Mutations in a minibinder directed at ribosomal protein bL9

The target is large ribosomal subunit protein bL9 from an unclassified Candidatus Peregrinibacteria bacterium.

Target sequence: MKVILTQNVKGLGQKGEVKEVNDGYFRNMLAPRKLASIASSGNVAQIAAQKAKATEKLEAMKESAESIKSKINGKSIAITGKATEAGHLYAAVSKSEIVTALKEQLKADIPEKALIMKSAIKEPGDFDIDVKLHSEVKAQFNLHVATE

Starting sequence of the 71-residue binder: SMLEAVDEMEEALRRGEDLDEYALQIASFYANNRQIVNLYILFLAKMMSREEFVRDLREAVEEEEAEEAHQ

Here is the predicted structure of the unmutated complex.
């Protein structure tokens, strides 16, 4: 019989998956523990249709991320900041400033949360900034920080 | 991190706003996570309440971020 898992079941599958199981296993193990419910042909068809739609939407998001990557990967942007006599920036370069520079200089719209920065940039110089645009799409660009 | 996106989605839930763009954004960022993709499918299939979806999605994202931080 076909069932829809209502919880993660070790050795069987994840919540929401449709599985073919023995009738006795469903009646004696899965149903009493509320781990699965009977899958109607309508429910199975709806899940399959929504899986196809989800796949299509996720692929479109990946294609959009690849387009953004083509605009920024291996490229350079520049930001100018004020520095002390010792050569330190008065203020660290913010993610907001970087996102603005990416849009203005490379025409790439990137949310701040996509920028992977382990520490604040407080010095002039060249920095390689990683970007995670999608689970399968990563890019890197150079940030050139100059003084006024 | 996508935890900020989950925070925004929780606020949208409280305001009764559409969750579709948040759900897609989060699912695409974790498209290699089978649990998160399955939650997104159930959300699209209307087989989870909005509240159940957001709660379970936050938990899954927290687990994924904890695993990434451990690596």
């Amino acid at each position: 019989m076909k069932v829809i898992l209502t919880q993660n079941v070790k050795g069987l599958g994840q919540k929401g998956e449709v599985k073919e199981v023995n009738d006795g296993y469903f009646r004696n193990m899965l149903a009493p523990r509320k781990l699965a419910s009977i899958a109607s042909s309508g429910n199975v068809a709806q899940i399959a249709a929504q899986k196809a739609k989800a796949t299509e939407k996720l692929e479109a998001m990946k294609e959009s991320a690849e387009s953004i990557k083509s605009k920024i990967n291996g490229k350079s942007i520049a930001i100018t900041g004020k520095a002390t006599e010792a050569g330190h920036l008065y203020a660290a370069v913010s993610k907001s400033e970087i996102v603005t520079a990416l849009k203005e200089q490379l025409k790439a719209d990137i949310p701040e949360k996509a920028l992977i920065m382990k520490s604040a940039i407080k010095e002039p110089g060249d920095f390689d900034i990683d970007v995670k645009l999608h689970s399968e799409v990563k890019a890197q660009f150079n940030l050139h920080v100059a003084t006024e | 991190s996508m935890l900020e996106a989950v925070d925004e989605m929780e606020e949208a839930l409280r305001r009764g706003e559409d969750l579709d763009e948040y759900a897609l954004q989060i699912a695409s960022f974790y498209a290699n996570n089978r649990q998160i993709v399955n939650l997104y499918i159930l959300f699209l299939a209307k087989m989870m309440s909005r509240e159940e979806f957001v709660r379970d999605l936050r938990e899954a994202v927290e687990e994924e971020e904890a695993e990434e931080a451990h690596q």

All structures and effects described here are computed predictions for the binding interface, not measurements.

The S1->T/Y40->L/E68->Q mutant is predicted to bind less tightly than the starting design, which remains the current lead. Y40, in the binder's third helix, packs against target A54, whereas leucine only grazes A54 and L58. Glutamine at 68 gives up a salt bridge to target K132, and threonine at the N-terminus loses a faint contact with target K113. New hydrogen bonds from binder S28 to target S135 evidently do not compensate, but no single mutation can be blamed.

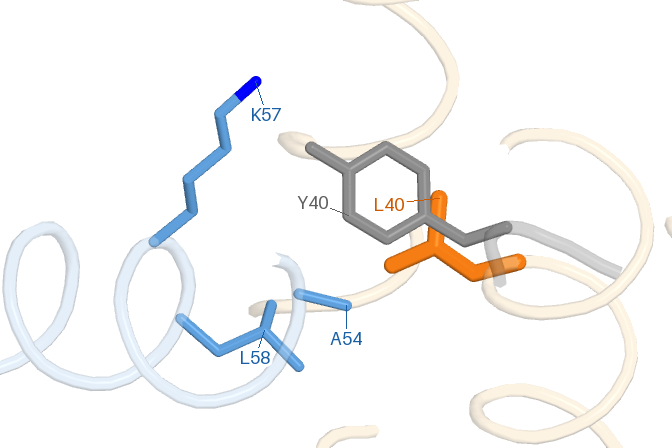
Y40->L beside target A54, K57 and L58, with the old side chain gray, the new one orange and target residues blue. In every panel, a dashed line is a polar contact in that particular model; some don't hold up in repeat predictions, and the text doesn't count them.

When L44->M is introduced into the current lead, predicted binding declines. L44, one turn further along the third helix, rests on Q50 and A54 of a target helix. Methionine merely brushes Q50 and K57, and binder V37 loses its packing on target L58. Although both side chains are hydrophobic, the shorter, branched leucine appears to fit this surface better.

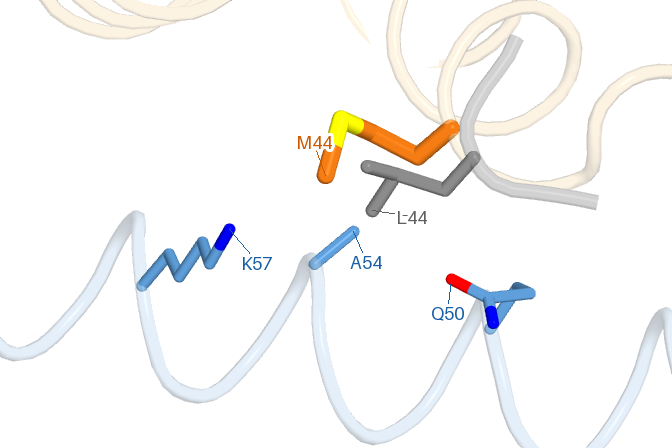
L44->M with target Q50, A54 and K57.

For R34->Q, the prediction is, in a word, neutral. Near the start of the third helix, R34 forms a salt bridge with target E17 but also lies close to the like-charged target K19. Glutamine has neither interaction and packs on target Q14 instead. Attraction and repulsion may roughly cancel here, and the current lead keeps its arginine.

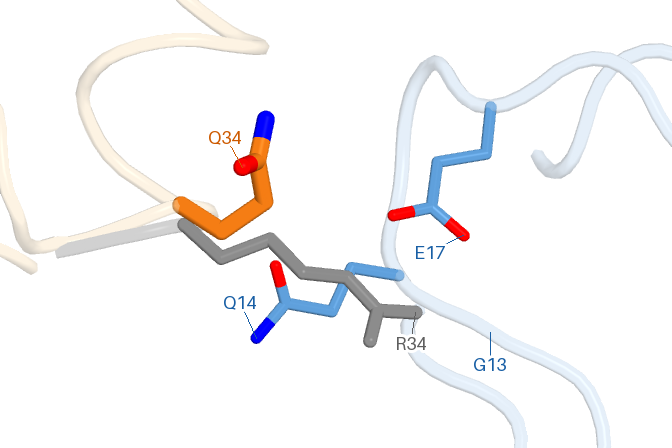
R34->Q with target G13, Q14 and E17.

Taken alone, the A5->E mutant is expected to bind about as tightly as the current lead. Alanine in the binder's first helix packs on target K113, and glutamate turns that contact into a salt bridge. Binder E8, however, loses its own bridge to the same lysine. One ion pair seems simply to replace another, and the mutation is not kept.

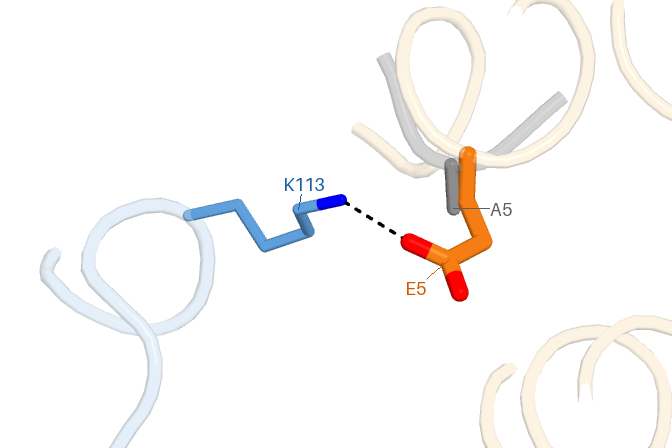
A5->E with target K113.

With M47->D in the current lead, modelled binding declines. M47, in the loop after the third helix, packs against target I47. Aspartate makes no lasting contact, and the backbone hydrogen bond from binder A45 to target Q46 also disappears. A short, charged side chain is probably a poor partner for the hydrocarbon surface of an isoleucine.

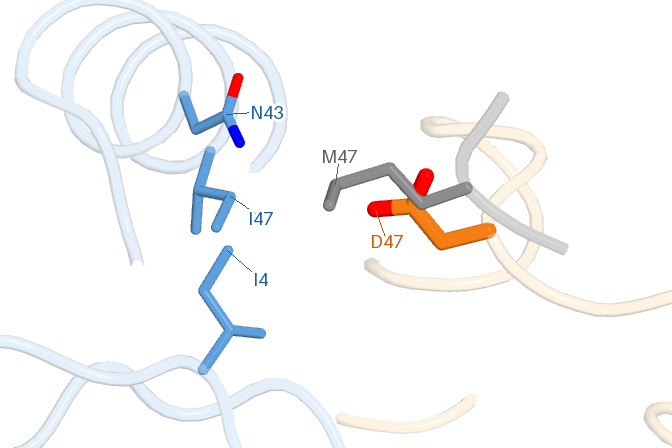
M47->D with target I4, N43 and I47.

The computed effect of Y30->F is best summed up as neutral. Either ring, in the binder's second helix, makes only glancing contact with target S135. The tyrosine hydroxyl appears to contribute little to the interface, and the current lead is unchanged.

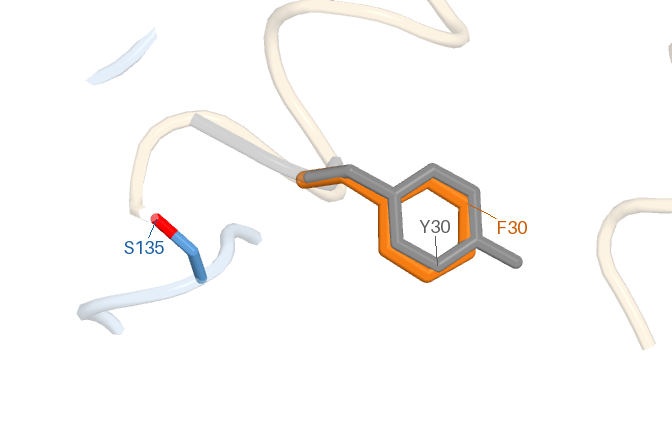
Y30->F with target S135.

The S1->Y/Y40->W/L44->H mutant is predicted to bind far less tightly than the current lead. Tyrosine at the N-terminus stays as marginal to target K113 as serine was. Tryptophan keeps the contact with target A54 and adds K57, while histidine packs on and hydrogen-bonds to K57 but abandons Q50 and A54. The bond from binder A45 to target Q46 is lost too. Displacing the leucine is a plausible cause, given the methionine result, though these mutations are not separated.

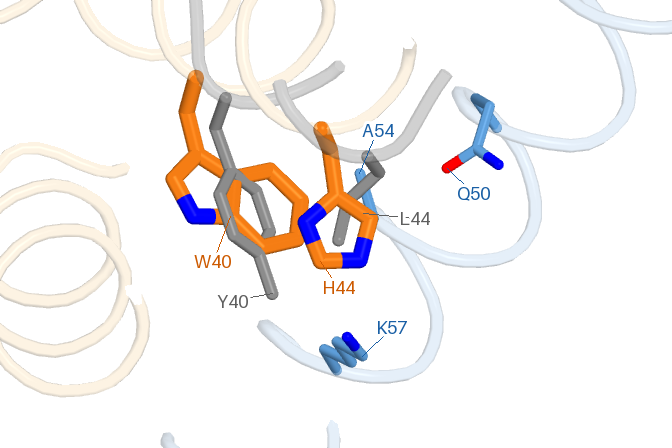
L44->H and Y40->W with target Q50, A54 and K57.

When F29->T is introduced, predicted binding falls. F29 projects from the second helix and packs on K132, in a target strand. Threonine only skims target K132, H134 and S135, and binder A45 again loses its bond to target Q46. A lysine offers a long hydrocarbon stem beneath its charge, which a broad ring can presumably cover better than a small polar group.

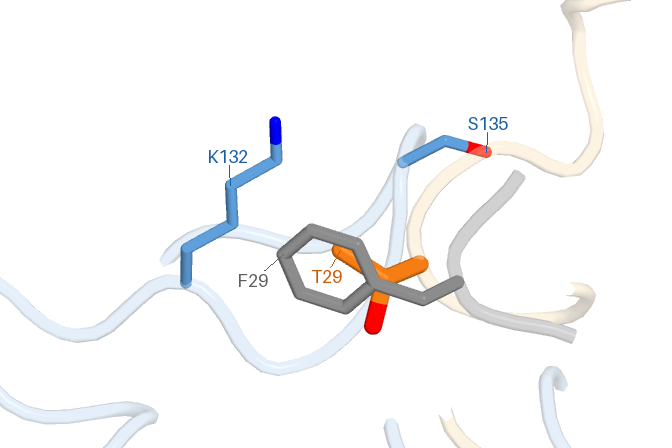
F29->T with target K132 and S135.

For S28->M/F29->A/A45->L, the prediction is much worse, and the binder can no longer be placed on the target with confidence. In the current lead, S28 packs on target M61 and makes a backbone hydrogen bond to H134, F29 covers target K132, and A45 sits against target Q46 and Q50. Enlarging two small contact residues while removing a ring could disrupt both binder helices at the interface, but there are no reliable new contacts to test that idea.

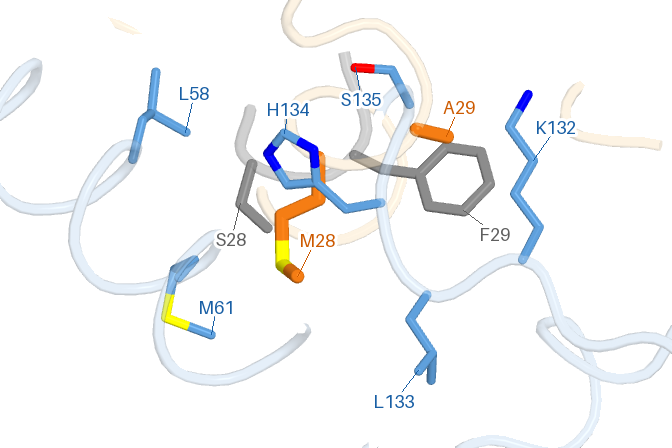
S28->M and F29->A with target L58, M61, K132, L133, H134 and S135.

On its own, the A27->G mutant is predicted to bind less tightly than the current lead. Both residues lie at the fringe of target L58, and the mutant even gains a backbone hydrogen bond from binder Q35 to target Q14. The contacts do not explain the decline. Glycine's flexibility may make the second helix less stable.

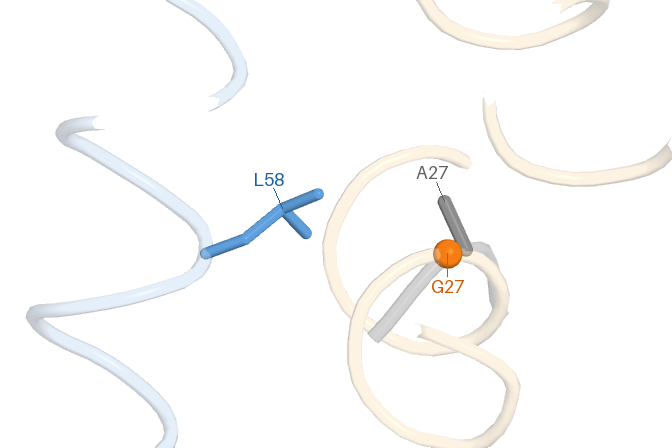
A27->G with target L58.

When E8->P/F29->W/M48->Q is introduced, predicted binding improves, and this mutant becomes the current lead. Proline in the first helix gives up the salt bridge to target K113. Tryptophan retains the packing on target K132, and loop residue 48 remains at the margin of target K15. Elsewhere, binder N38 now packs on target E17 and binder M47 on target N43, while A45 loses its bond to target Q46. The larger ring is an appealing explanation, since threonine does poorly there, but its share cannot be isolated. Neither lost polar contact seems indispensable.

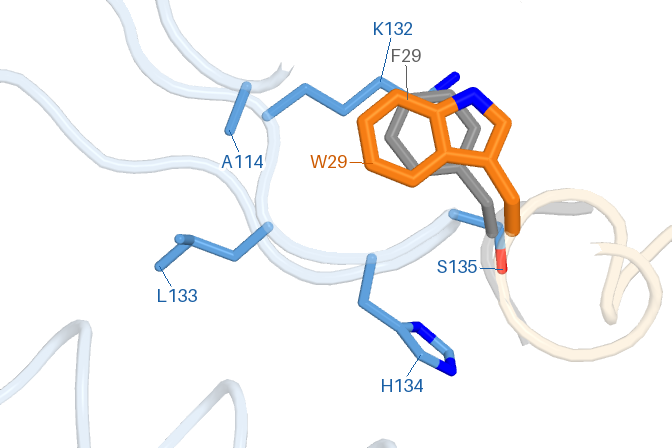
F29->W with target A114, K132, L133, H134 and S135.

The computed verdict on L24->R is much worse. Leucine in the second helix packs on target K57 and M61, and arginine reaches the same two residues. Binder N38 loses its packing on target E17, while A45 regains its bond to target Q46. Such small shifts hardly account for so large a drop. More likely, a positive charge is unwelcome against a methionine and beside a lysine.

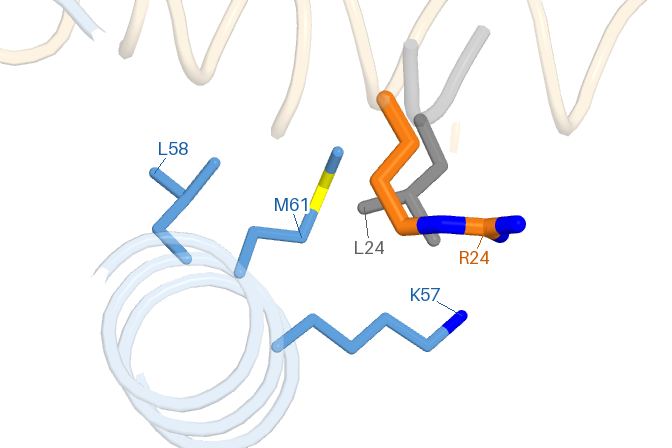
L24->R with target K57, L58 and M61.

Taken alone, the L44->F mutant is expected to bind less tightly than the current lead. Like methionine, phenylalanine trades firm packing on target Q50 and A54 for slight contact with Q50 and K57. Binder M47 gains target I4, but N38 no longer packs on target E17. Every replacement at 44 loses the A54 contact, which suggests that shape matters here beyond hydrophobicity.

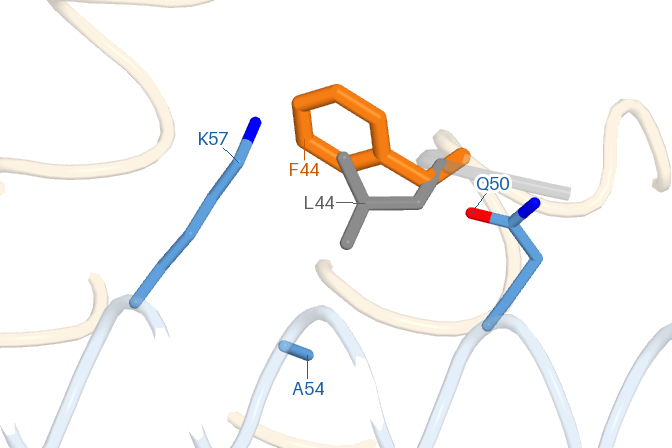
L44->F with target Q50, A54 and K57.

With A31->G/R34->N/L42->R, modelled binding declines. Glycine, in the loop after the second helix, keeps only a faint contact with target S135. Asparagine at 34 loses the salt bridge to target E17 and most of the contact with Q14. Arginine at 42 packs on target G16, as leucine does, and also packs on K15 and bonds to its backbone. Binder N38 shifts from target E17 to hydrogen bonds with Q14 and K15, and V37 leaves target L58. The new bonds apparently fail to offset the losses, whichever mutation is responsible.

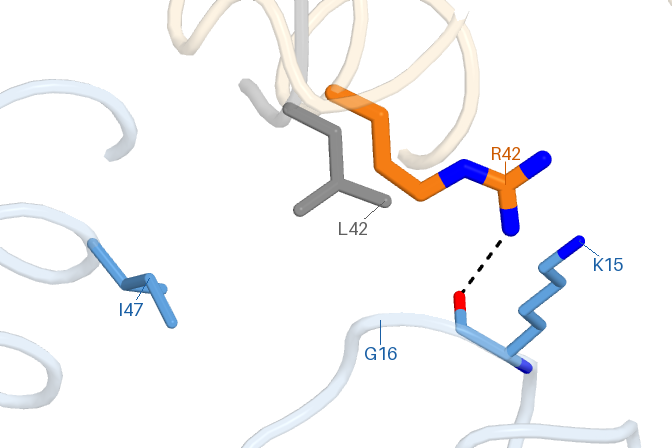
L42->R with target K15, G16 and I47.

In a word, the prediction for S28->N is worse. Serine in the second helix packs on target M61 and hydrogen-bonds to target H134. Asparagine preserves the packing but not the bond. Being polar is evidently not enough, and the compact serine probably has the geometry needed to meet both partners.

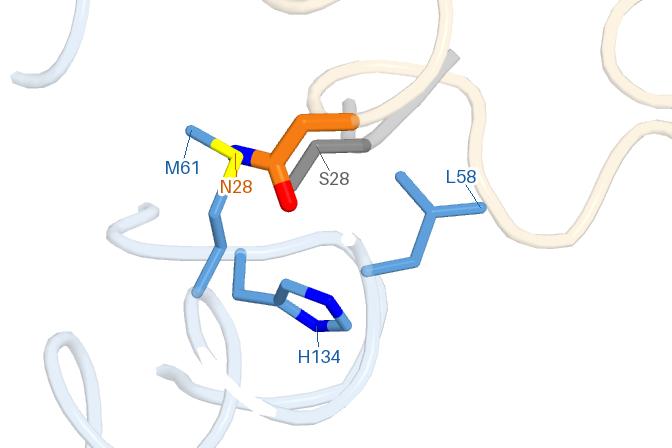
S28->N with target L58, M61 and H134.

Taken alone, the N38->S mutant is predicted to bind more tightly than the current lead, and it takes that place. Asparagine in the third helix packs on and hydrogen-bonds to target E17. Serine bonds instead to the backbone of target K15, and binder Q35 comes to pack on target Q14. The shorter side chain may let the helix settle better against this target loop. Fit probably matters as well as the bond, since asparagine also reaches the K15 backbone in the less favorable A31->G/R34->N/L42->R mutant.

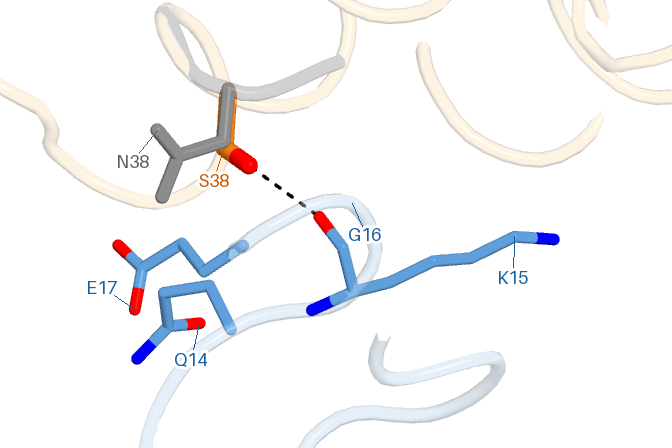
N38->S with target Q14, K15, G16 and E17.

When N32->E/S38->E/I41->K is introduced, predicted binding drops sharply. Glutamate at loop position 32 still packs on target E136, but now sets like charges side by side. Glutamate at 38 loses the bond to the target K15 backbone and only grazes K51. I41, in the third helix, packs on target Q50 and K51, whereas lysine keeps only K51, another like charge. Binder Q35, L44 and M47 each lose a contact as well. Any of the three new charges could contribute.

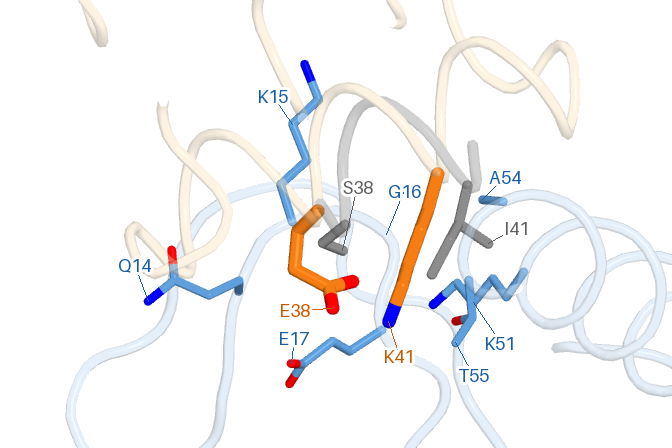
I41->K and S38->E with target Q14, K15, G16, E17, K51, A54 and T55.

The computed outcome for W29->S/N32->S/I41->Q is much worse. In the current lead, W29 spans target A114, K132 and L133, while serine just brushes S135. Serine at 32 loses target E136, and glutamine at 41 keeps target K51 but, like lysine, loses Q50. New contacts from binder Y40 to target L58 and from L44 to target K53 do not rescue the mutant. Lost nonpolar packing is the likely cost, although it cannot be apportioned among the mutations.

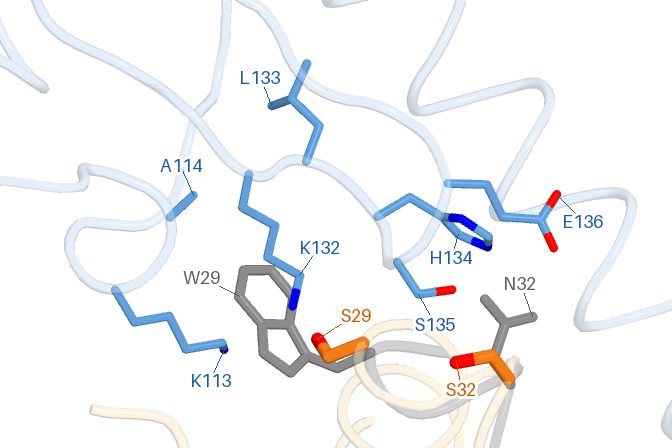
W29->S and N32->S with target K113, A114, K132, L133, H134, S135 and E136.

The best design overall carries E8->P/F29->W/N38->S/M48->Q. It is predicted to bind better than the starting design, with a confidently modelled interface.

Final binder sequence: SMLEAVDPMEEALRRGEDLDEYALQIASWYANNRQIVSLYILFLAKMQSREEFVRDLREAVEEEEAEEAHQ

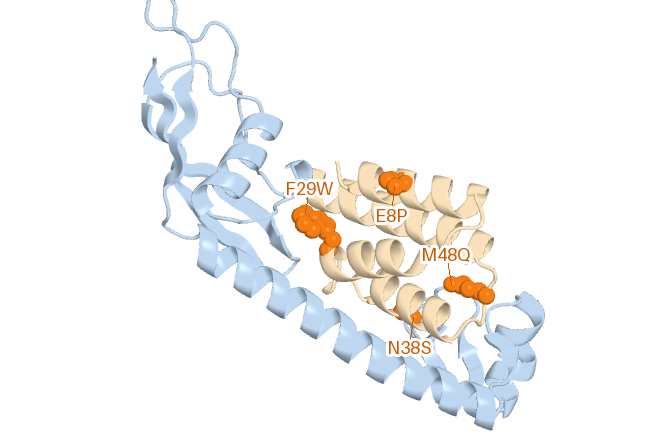
The final complex, with the target pale blue, the binder pale orange and side chains that differ from the start shown as orange spheres.

The predictions favor a binder that lays well-fitted nonpolar side chains along the target helix running through I47, Q50, A54, K57 and M61. Single mutations support leucine at binder positions 24 and 44 and methionine at 47. Binder Y40 and I41 also pack on this helix, though the evidence for them comes only from combined mutations. Position 29 appears to need a large aromatic ring over target K132. Serine is favored at 28, where it bonds to target H134, and at 38, where it bonds to the target K15 backbone.

Individual salt bridges to target K113 and E17 seem less decisive, and binder positions 5, 30 and 34 each tolerate a substitution. The predictions argue against charge at binder positions 24 and 47, longer or bulkier residues at 44, small residues at 29 and glycine at 27. With less certainty, they also discourage polar residues at 41 and like charges placed beside target K51 or E136.